# Designing a minibinder for PTS sugar transporter subunit IIA

Our target is PTS sugar transporter subunit IIA from Mycoplasmoides fastidiosum, possibly a single domain of it.

Target sequence: MSQQSKLFDPDMLAWSDEIKDWKTAVYKGVDLLVQQNKATPELATAIFATTDKFGPYYVFEPGLALLHAEPNSHSLTAATSTLILKDNVIFADQADKQARIIITMAAPDSNSHIDLIAEFSKVFGDQELKNQILQVQSLTEFKKLVKI

Starting binder: SVQKLIDRIFKKYYKKAKTKEEKKILKKAKKSFKRTDPEVEESVEKFIEKGFKIIFIDFGGKQ

Folding the sequences together gives this model.
Amino acid sequence: MSQQSKLFDPDMLAWSDEIKDWKTAVYKGVDLLVQQNKATPELATAIFATTDKFGPYYVFEPGLALLHAEPNSHSLTAATSTLILKDNVIFADQADKQARIIITMAAPDSNSHIDLIAEFSKVFGDQELKNQILQVQSLTEFKKLVKI
Amino acid sequence: SVQKLIDRIFKKYYKKAKTKEEKKILKKAKKSFKRTDPEVEESVEKFIEKGFKIIFIDFGGKQ
């Protein structure tokens, strides 16, 4: 229960009814990190480069994405931001790669990179919690579910 | 059982690894996934496998 709050920081949490485009979602997710000095804006460029190289492989399943790039100098402190959209956006024009729960990862080194991905996988491996998160209708509801 | 699941997924990617660095990263991933001992089975496997795959790709692994 309290371990879920370590992945989700309320200071890097936002809701948007207006974002309909995946690139705007990437910029917003990165900006939440930048505003808290966890990353530089160039992390967004690195995520776009990763998408060009490998496709939107970071869309774990419909509704859920973990945006990230390789460990790099654009990540200052290990952290995640959470952007929740009203509706799924399609990533890189691939219709099966849609998400509305968009977690963006800053990881300055290989250990923090691995640990954040492992933590994300373990949290969302809880099928009941994952399904409830995918259906949230407000930040208040989300905060209650993840106990932040 | 989650420990055995993590070992099975680890071995899958360890066989695919071509370099000492890729093998080192996979050992770190195995250790990180094992720090928690949940009893959750099939849904956990899918997400653990995706996590290993992403880590492998991120550090130069071929998929």
């Amino acid at each position: 229960m309290s371990q879920q709050s370590k992945l989700f920081d309320p200071d890097m949490l936002a809701w948007s009814d207006e974002i309909k485009d995946w690139k705007t979602a990437v910029y917003k997710g990165v900006d939440l990190l930048v505003q808290q000095n966890k990353a530089t804006p160039e992390l967004a460029t690195a995520i776009f480069a990763t998408t060009d190289k490998f496709g939107p492989y970071y869309v774990f399943e419909p509704g859920l994405a973990l945006l990230h790039a390789e460990p790099n100098s654009h990540s200052l402190t290990a952290a995640t931001s959470t952007l929740i959209l009203k509706d799924n956006v399609i990533f890189a024009d691939q219709a099966d790669k849609q998400a509305r729960i968009i977690i963006t990862m800053a990881a300055p080194d290989s250990n923090s990179h691995i640990d954040l991905i492992a933590e994300f996988s373990k949290v969302f491996g809880d099928q009941e919690l994952k399904n409830q998160i995918l259906q949230v209708q407000s930040l208040t509801e989300f905060k209650k579910l993840v106990k932040i | 059982s989650v420990q055995k699941l993590i070992d099975r997924i680890f071995k899958k990617y360890y066989k695919k690894a071509k370099t000492k660095e890729e093998k080192k990263i996979l050992k770190k991933a195995k250790k990180s996934f094992k720090r928690t001992d949940p009893e959750v089975e099939e849904s956990v496997e899918k997400f653990i496998e995706k996590g290993f795959k992403i880590i492998f790709i991120d550090f130069g692994g071929k998929q």

Every structure here comes from a model, and every effect on binding is predicted from those modelled interfaces rather than measured.

## The far end of helix 3

We begin by changing the binder's isoleucine 57 to proline: predicted binding deteriorates versus the running best, here the starting design. The isoleucine lies against the target's Phe54 and Tyr57, while the proline variant has no reliable placement. Proline lacks a backbone NH, so it probably disturbs the helix as well as removing that packing.

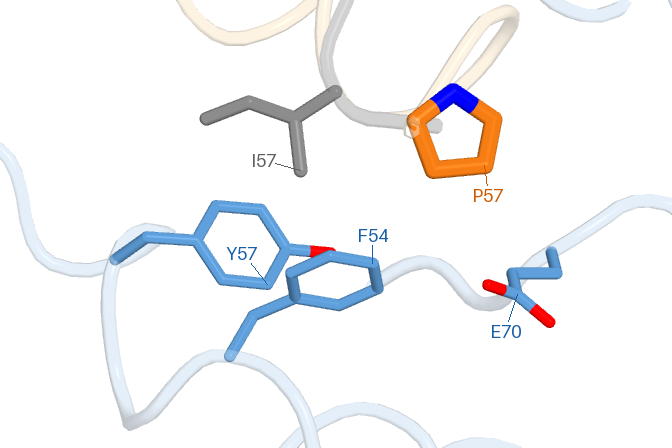
Binder isoleucine 57 (old side chain, gray) to proline (new, orange), with target Phe54, Tyr57 and Glu70 (blue). The close-ups each come from a single predicted structure, whose polar contacts are dashed; a bond that most other predictions lack is treated as absent in the text.

The interaction made by the next variant, isoleucine 55 to valine with aspartate 58 to glutamate, is predicted to lose strength against the running best. The binder's Ile55 packs on target Ile114 and Ile117, and its Asp58 hydrogen-bonds to target Tyr57, His68 and His113. The new arrangement is uncertain. Both edits keep the chemistry but alter the reach, which suggests that length matters in at least one place.

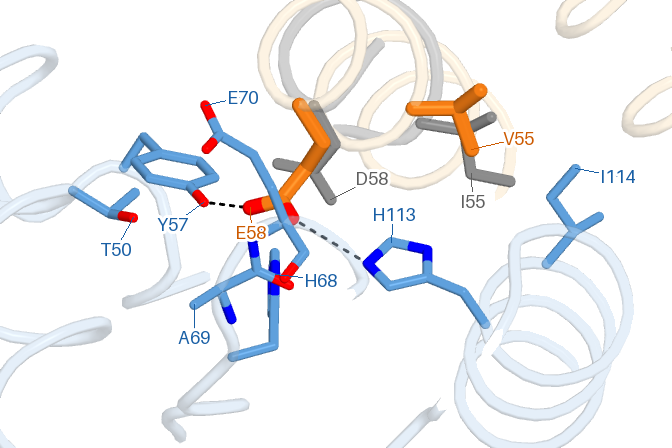
Aspartate 58 to glutamate and isoleucine 55 to valine, with target Tyr57, His68, His113 and Ile114.

Judged against the running best, lysine 46 to glutamine, isoleucine 55 to arginine and phenylalanine 59 to valine together confer diminished predicted binding. The old residues supply, respectively, a salt bridge to target Glu61, hydrophobic packing, and a ring against target Pro71, Ser110 and His113. The variant cannot be positioned dependably. Arginine seems a poor partner for the target's isoleucines, but we cannot separate the edits.

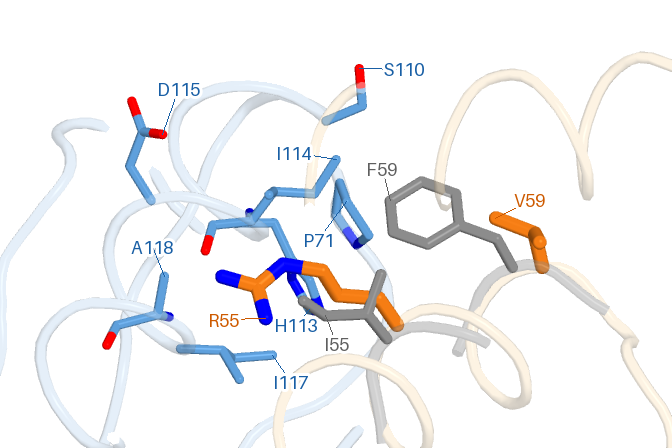
Isoleucine 55 to arginine and phenylalanine 59 to valine, laid onto the earlier pose, with target Pro71, His113, Ile114 and Ile117.

## Helix 2, the loop and their neighbours

Isoleucine 25 to leucine with arginine 35 to glutamate leaves the binder's modelled hold on the target looser than in the running best. The binder's Ile25 rests on target Ile114, and its Arg35 forms a salt bridge with target Asp115. No clear pose emerges, though facing one acid with another is a plausible cost.

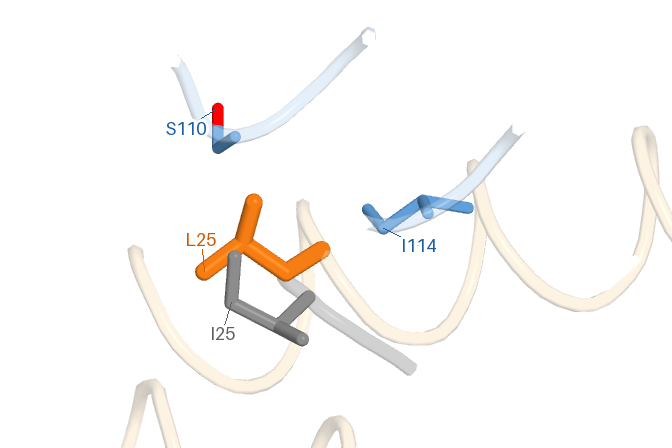
Isoleucine 25 to leucine, with target Ser110 and Ile114.

Now threonine 36 to leucine: predicted binding improves over the running best. Both versions of this loop residue lean on target Lys122, and leucine's larger nonpolar surface may better suit the hydrocarbon stem of that lysine. The binder's Lys28 also gains a hydrogen bond to target Ser110. We carry Leu36 forward.

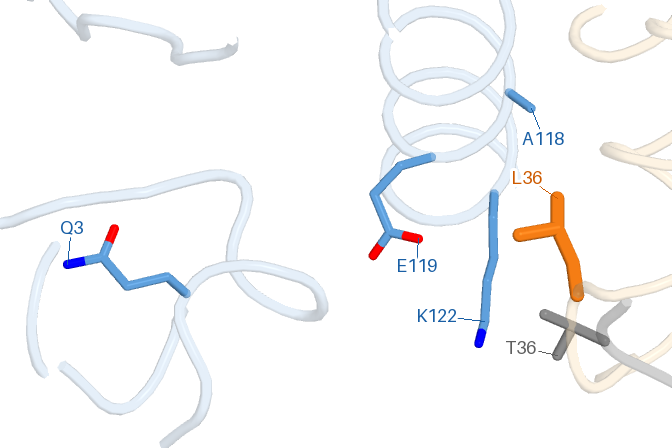
Threonine 36 to leucine, with target Ala118, Glu119 and Lys122.

With lysine 28 to glutamine and phenylalanine 59 to glutamate, the interaction is expected to lose strength against the running best. The binder's Lys28 hydrogen-bonds to target Ser110 and Asn111 and lies along Ile114, while its Phe59 covers target Pro71, Ser110 and His113. Where this variant sits is unresolved. Either the shorter reach or the exchange of a ring for a charge could be responsible.

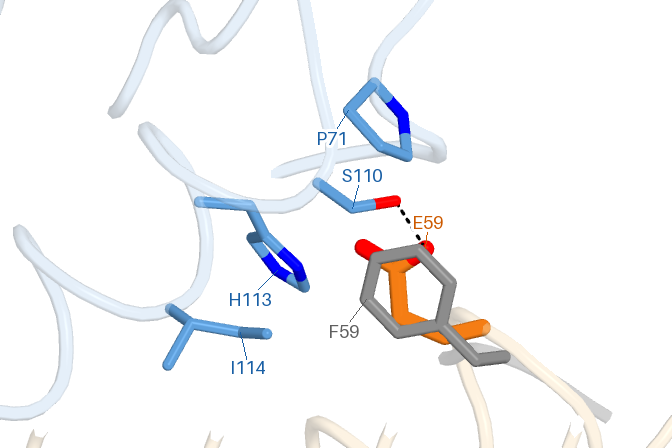
Phenylalanine 59 to glutamate, with target Pro71, Ser110, His113 and Ile114.

## The middle of helix 3

Against the running best, lysine 46 to asparagine confers improved predicted binding. The lysine's salt bridge with target Glu61 disappears, and the asparagine only grazes that residue. The contacts don't explain the gain, but this bridge appears dispensable. Asn46 stays.

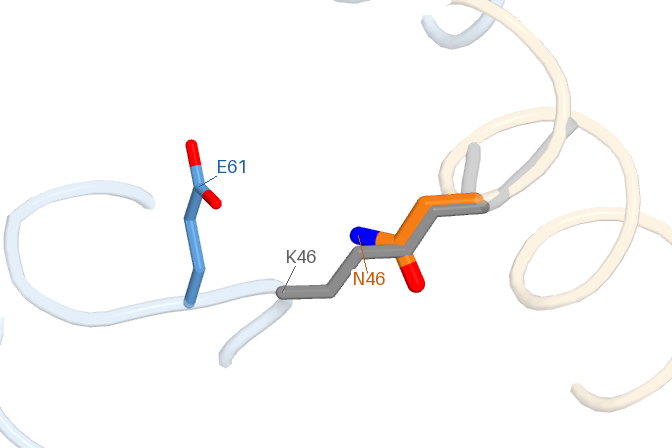
Lysine 46 to asparagine, with target Glu61.

Glycine 51 to isoleucine leaves the predicted hold looser than in the running best. Glycine hardly meets the target, whereas isoleucine packs on its Phe60, Ile117 and Phe120. The binder's Lys50 gains hydrogen bonds to the target backbone but approaches the like charge of target Lys97. Meanwhile, helix 2 loses its polar links to target Ser110 and Asp115. The added bulk may fill one spot while levering another apart.

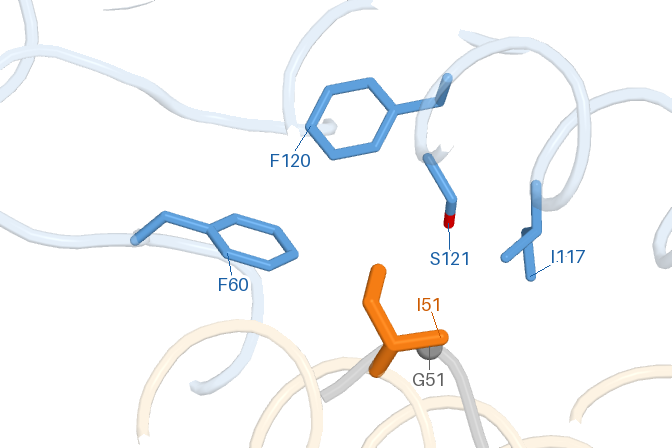
Glycine 51 to isoleucine, with target Phe60, Ile117, Phe120 and Ser121.

Next come phenylalanine 47 to alanine, phenylalanine 59 to tyrosine and glutamine 63 to leucine: computed binding improves over the running best. The binder's Phe47 spreads across a broad patch, including target Leu64, Phe124 and Lys130. Alanine keeps only the packing on target Phe60 and Ser121 and the backbone hydrogen bond to Ser121. The new tyrosine preserves the old ring's partners, and position 63 goes from brushing target Phe54 to no lasting contact.

The binder's Lys50 gains a salt bridge to target Glu61, while its Asp58 loses packing on His113. A smaller residue 47 may let the helix settle better, but no edit earns individual credit. We keep all three.

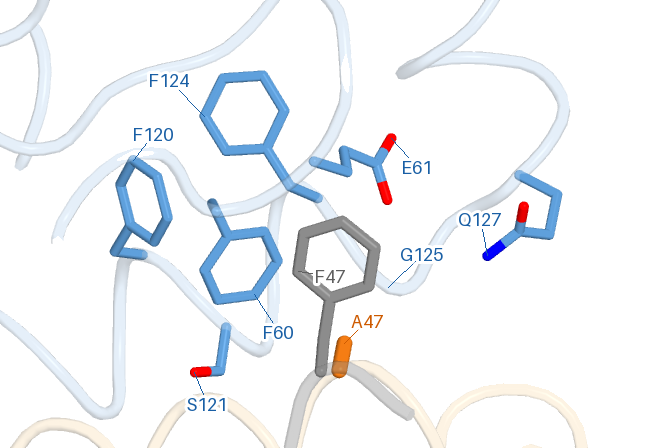
Phenylalanine 47 to alanine, with target Phe60, Glu61, Ser121 and Phe124.

## Across the two helices

The variant combining serine 32 to lysine, isoleucine 57 to valine and aspartate 58 to leucine loses a great deal of predicted strength against the running best. The binder's Ser32 hydrogen-bonds to target Asp115, and its Ile57 and Asp58 both meet target Tyr57. The model offers no trustworthy arrangement afterwards. Leucine's side chain cannot make the aspartate's hydrogen bonds, which is one likely cost.

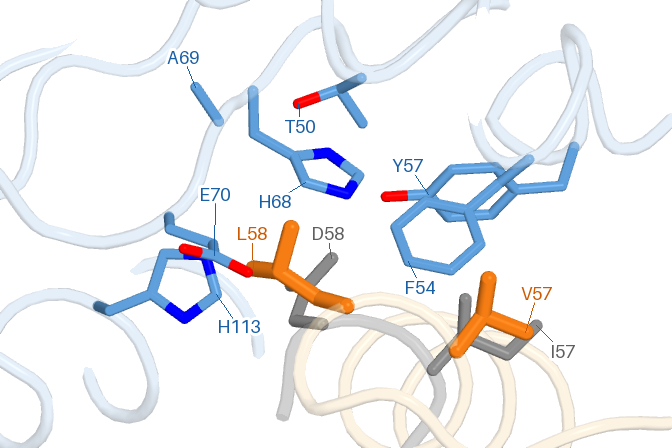
Aspartate 58 to leucine and isoleucine 57 to valine, with target Phe54, Tyr57, His68 and His113.

Judged against the running best, serine 32 to arginine, isoleucine 57 to tryptophan and aspartate 58 to valine confer sharply diminished predicted binding. The same contacts are at stake, and again the placement is unreliable. Residue 57 grows rather than shrinks this time, but both variants put a long basic side chain at 32 and a nonpolar one at 58.

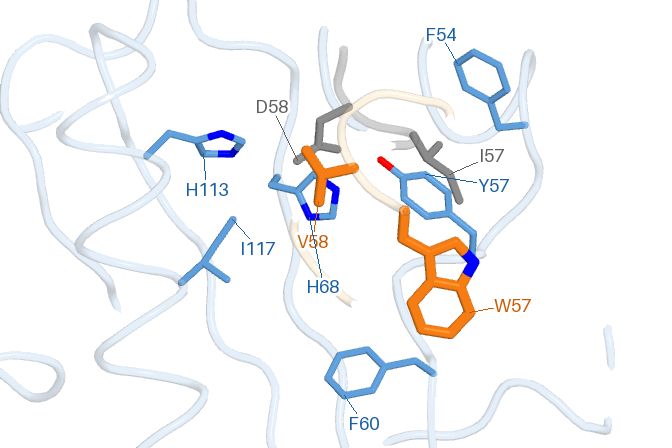
Aspartate 58 to valine and isoleucine 57 to tryptophan, with target Phe54, Tyr57, His68 and His113.

Phenylalanine 33 to methionine leaves the modelled hold much looser than in the running best. Both side chains rest on target Ala118 and Ser121, so the contacts don't explain the drop. Perhaps a rigid ring fits this surface, or braces the binder, better than a flexible chain.

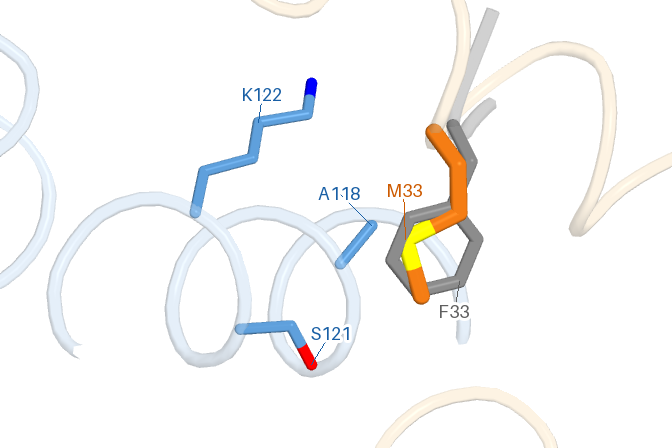
Phenylalanine 33 to methionine, with target Ala118, Ser121 and Lys122.

Then lysine 50 to leucine: predicted binding deteriorates steeply versus the running best. Leucine still packs on target Phe60 and adds Ser121, but gives up the hydrogen bond to Phe60's backbone and the salt bridge to Glu61. The binder's Ile54 gains packing on target Ile117, while its Ala47 loses packing on Phe60 and Ser121. In this setting, the new nonpolar contacts apparently cannot repay those losses.

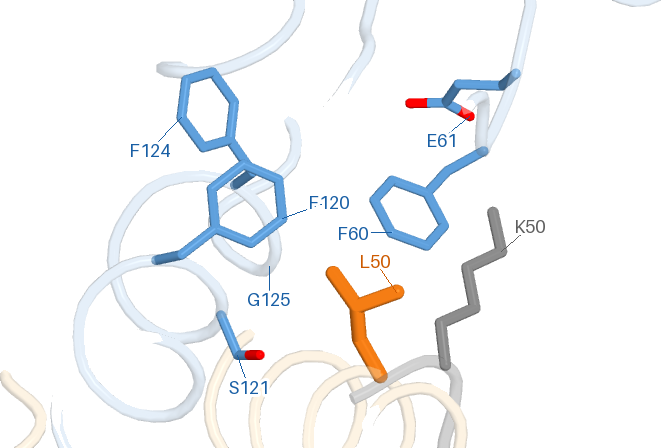
Lysine 50 to leucine, with target Phe60, Glu61, Ser121 and Phe124.

The interaction made by the aspartate 58 to methionine variant is predicted to be far weaker than that of the running best. Methionine packs against target Tyr57, His68 and His113 but loses the aspartate's hydrogen bonds to them, and the binder's Tyr59 slips off His113. With this edit isolated, we have our clearest sign that these polar groups want a hydrogen-bonding partner.

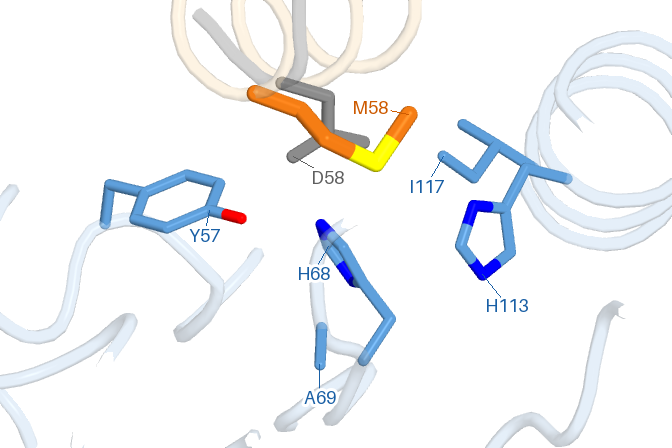
Aspartate 58 to methionine, with target Tyr57, His68 and His113.

## Around target Ser121 and Lys122

Relative to the running best, alanine 47 to asparagine confers diminished predicted binding. Asparagine keeps the contact with target Phe60 and the backbone bond to Ser121, trades packing on Ser121 for Gly125, and adds a hydrogen bond to Phe124's backbone. That bond may not cover the cost of drawing an amide out of water.

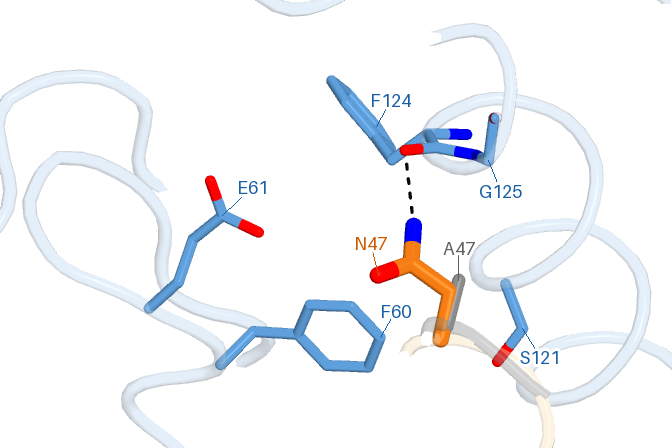
Alanine 47 to asparagine, with target Phe60, Ser121, Phe124 and Gly125.

Serine 32 to lysine, alanine 47 to tryptophan and aspartate 58 to threonine leave the predicted hold far looser than in the running best. The lysine forms a salt bridge with target Asp115, but the binder's Arg35 loses its own, and its Lys28 lets go of target Asn111. Tryptophan covers the broad patch that phenylalanine once did. Threonine keeps hydrogen bonds to target Tyr57 and His68, while the bond to His113 passes to the binder's Tyr59. The new contacts seem to come at the expense of established ones, though we cannot blame any single edit.

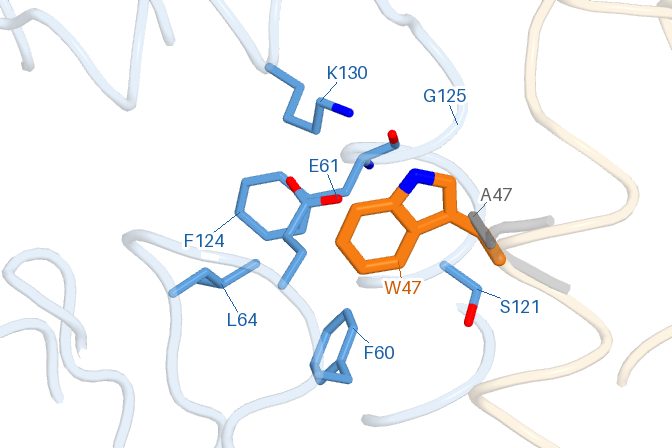
Alanine 47 to tryptophan, with target Phe60, Leu64, Phe124 and Lys130.

Now proline 38 to phenylalanine with lysine 50 to leucine: predicted binding improves over the running best. The proline has no persistent contact, whereas the ring packs on target Lys122. Leucine gives up the lysine's links to target Phe60 and Glu61 and settles on Ser121 and Phe124. The binder's Asp37 and Gly51 gain backbone hydrogen bonds to target Lys122 and Ser121, respectively, and its Ser43 packs on Asp126, while its Val44 and Ala47 lose contacts.

Leu50 alone fares badly in the same background, so Phe38 makes the difference, perhaps by reseating the loop and helix. We have no variant with Phe38 alone to tell us whether the leucine helps. Both go forward.

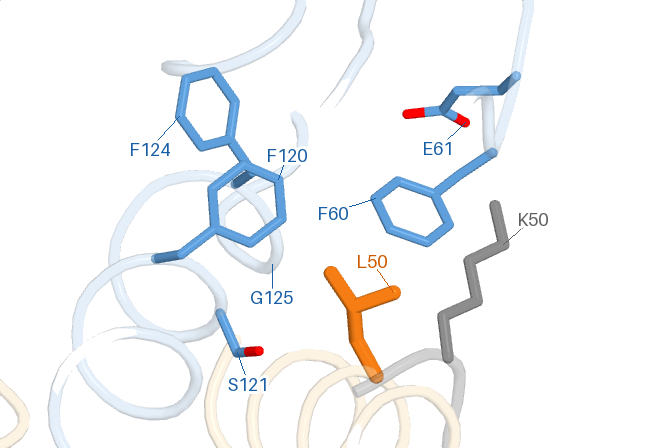
Lysine 50 to leucine, with target Phe60, Glu61, Ser121 and Phe124.

With phenylalanine 38 to methionine, glutamate 39 to tryptophan and alanine 47 to leucine, the modelled interaction loses much strength against the running best. Methionine leaves target Lys122. Tryptophan, replacing a residue that scarcely reaches the target, packs on its Lys122, Gly125 and Asp126, and leucine turns alanine's glancing contacts into packing on its Phe60, Ser121 and Phe124.

The whole binder shifts. Helix 2 gains packing but loses its bonds to target Asp115, and the binder's Asp37 loses its backbone bond to Lys122. The added bulk plausibly displaces these polar anchors.

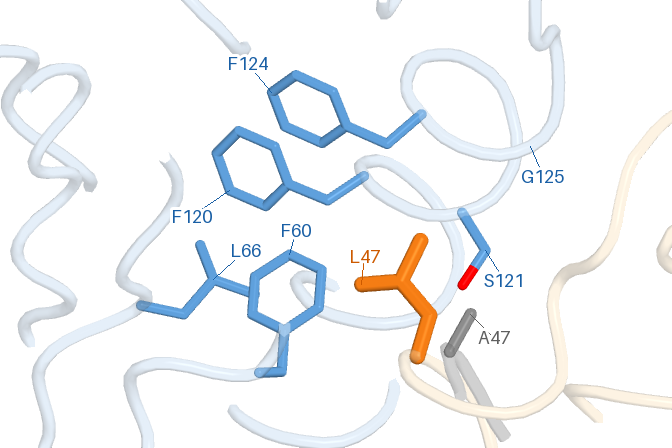
Alanine 47 to leucine, with the old binder laid onto the new pose beside target Phe60, Ser121 and Phe124.

## What this target wants

The best design overall carries Leu36, Phe38, Asn46, Ala47, Leu50, Tyr59 and Leu63. Its interface is modelled with confidence, and its predicted binding is far better than that of the start.

Final binder: SVQKLIDRIFKKYYKKAKTKEEKKILKKAKKSFKRLDFEVEESVENAIELGFKIIFIDYGGKL

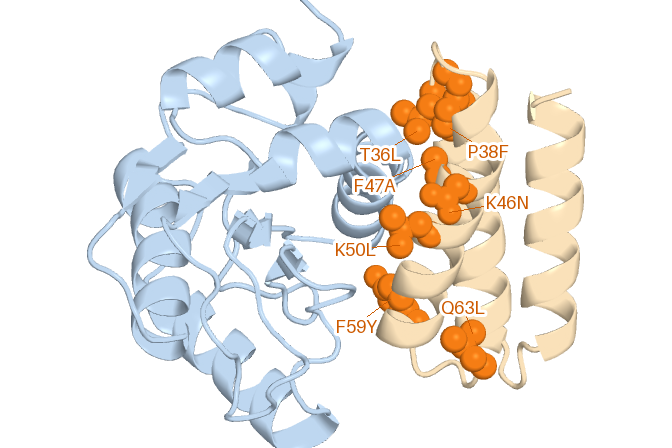
The final complex, with the target pale blue, the binder pale orange and the side chains that differ from the start as orange spheres.

The predictions favor nonpolar packing along the target helix that runs from Ile114 to Phe124. The binder supplies it through isoleucines at 25, 54 and 55 and a ring at 33, with Leu36 and Phe38 against target Lys122. Leucine at 50 is favored only in the company of Phe38. Nearer the binder's end, the favored designs keep Ile57 on target Tyr57 and an aromatic residue at 59 against target Ser110 and His113.

They also keep polar anchors. The clearest is the binder's Asp58, bonded to target Tyr57, His68 and His113. The binder's Ser32 and Arg35 hold target Asp115, and its Lys28 reaches target Ser110 and Asn111, although none of those three is tested alone.

Finally, the predictions favor small residues at binder positions 47 and 51, and asparagine over lysine at 46. They argue against proline at 57, methionine at 33, a nonpolar side chain at 58, and extra bulk that buys local packing at the price of the bonds to target Asp115.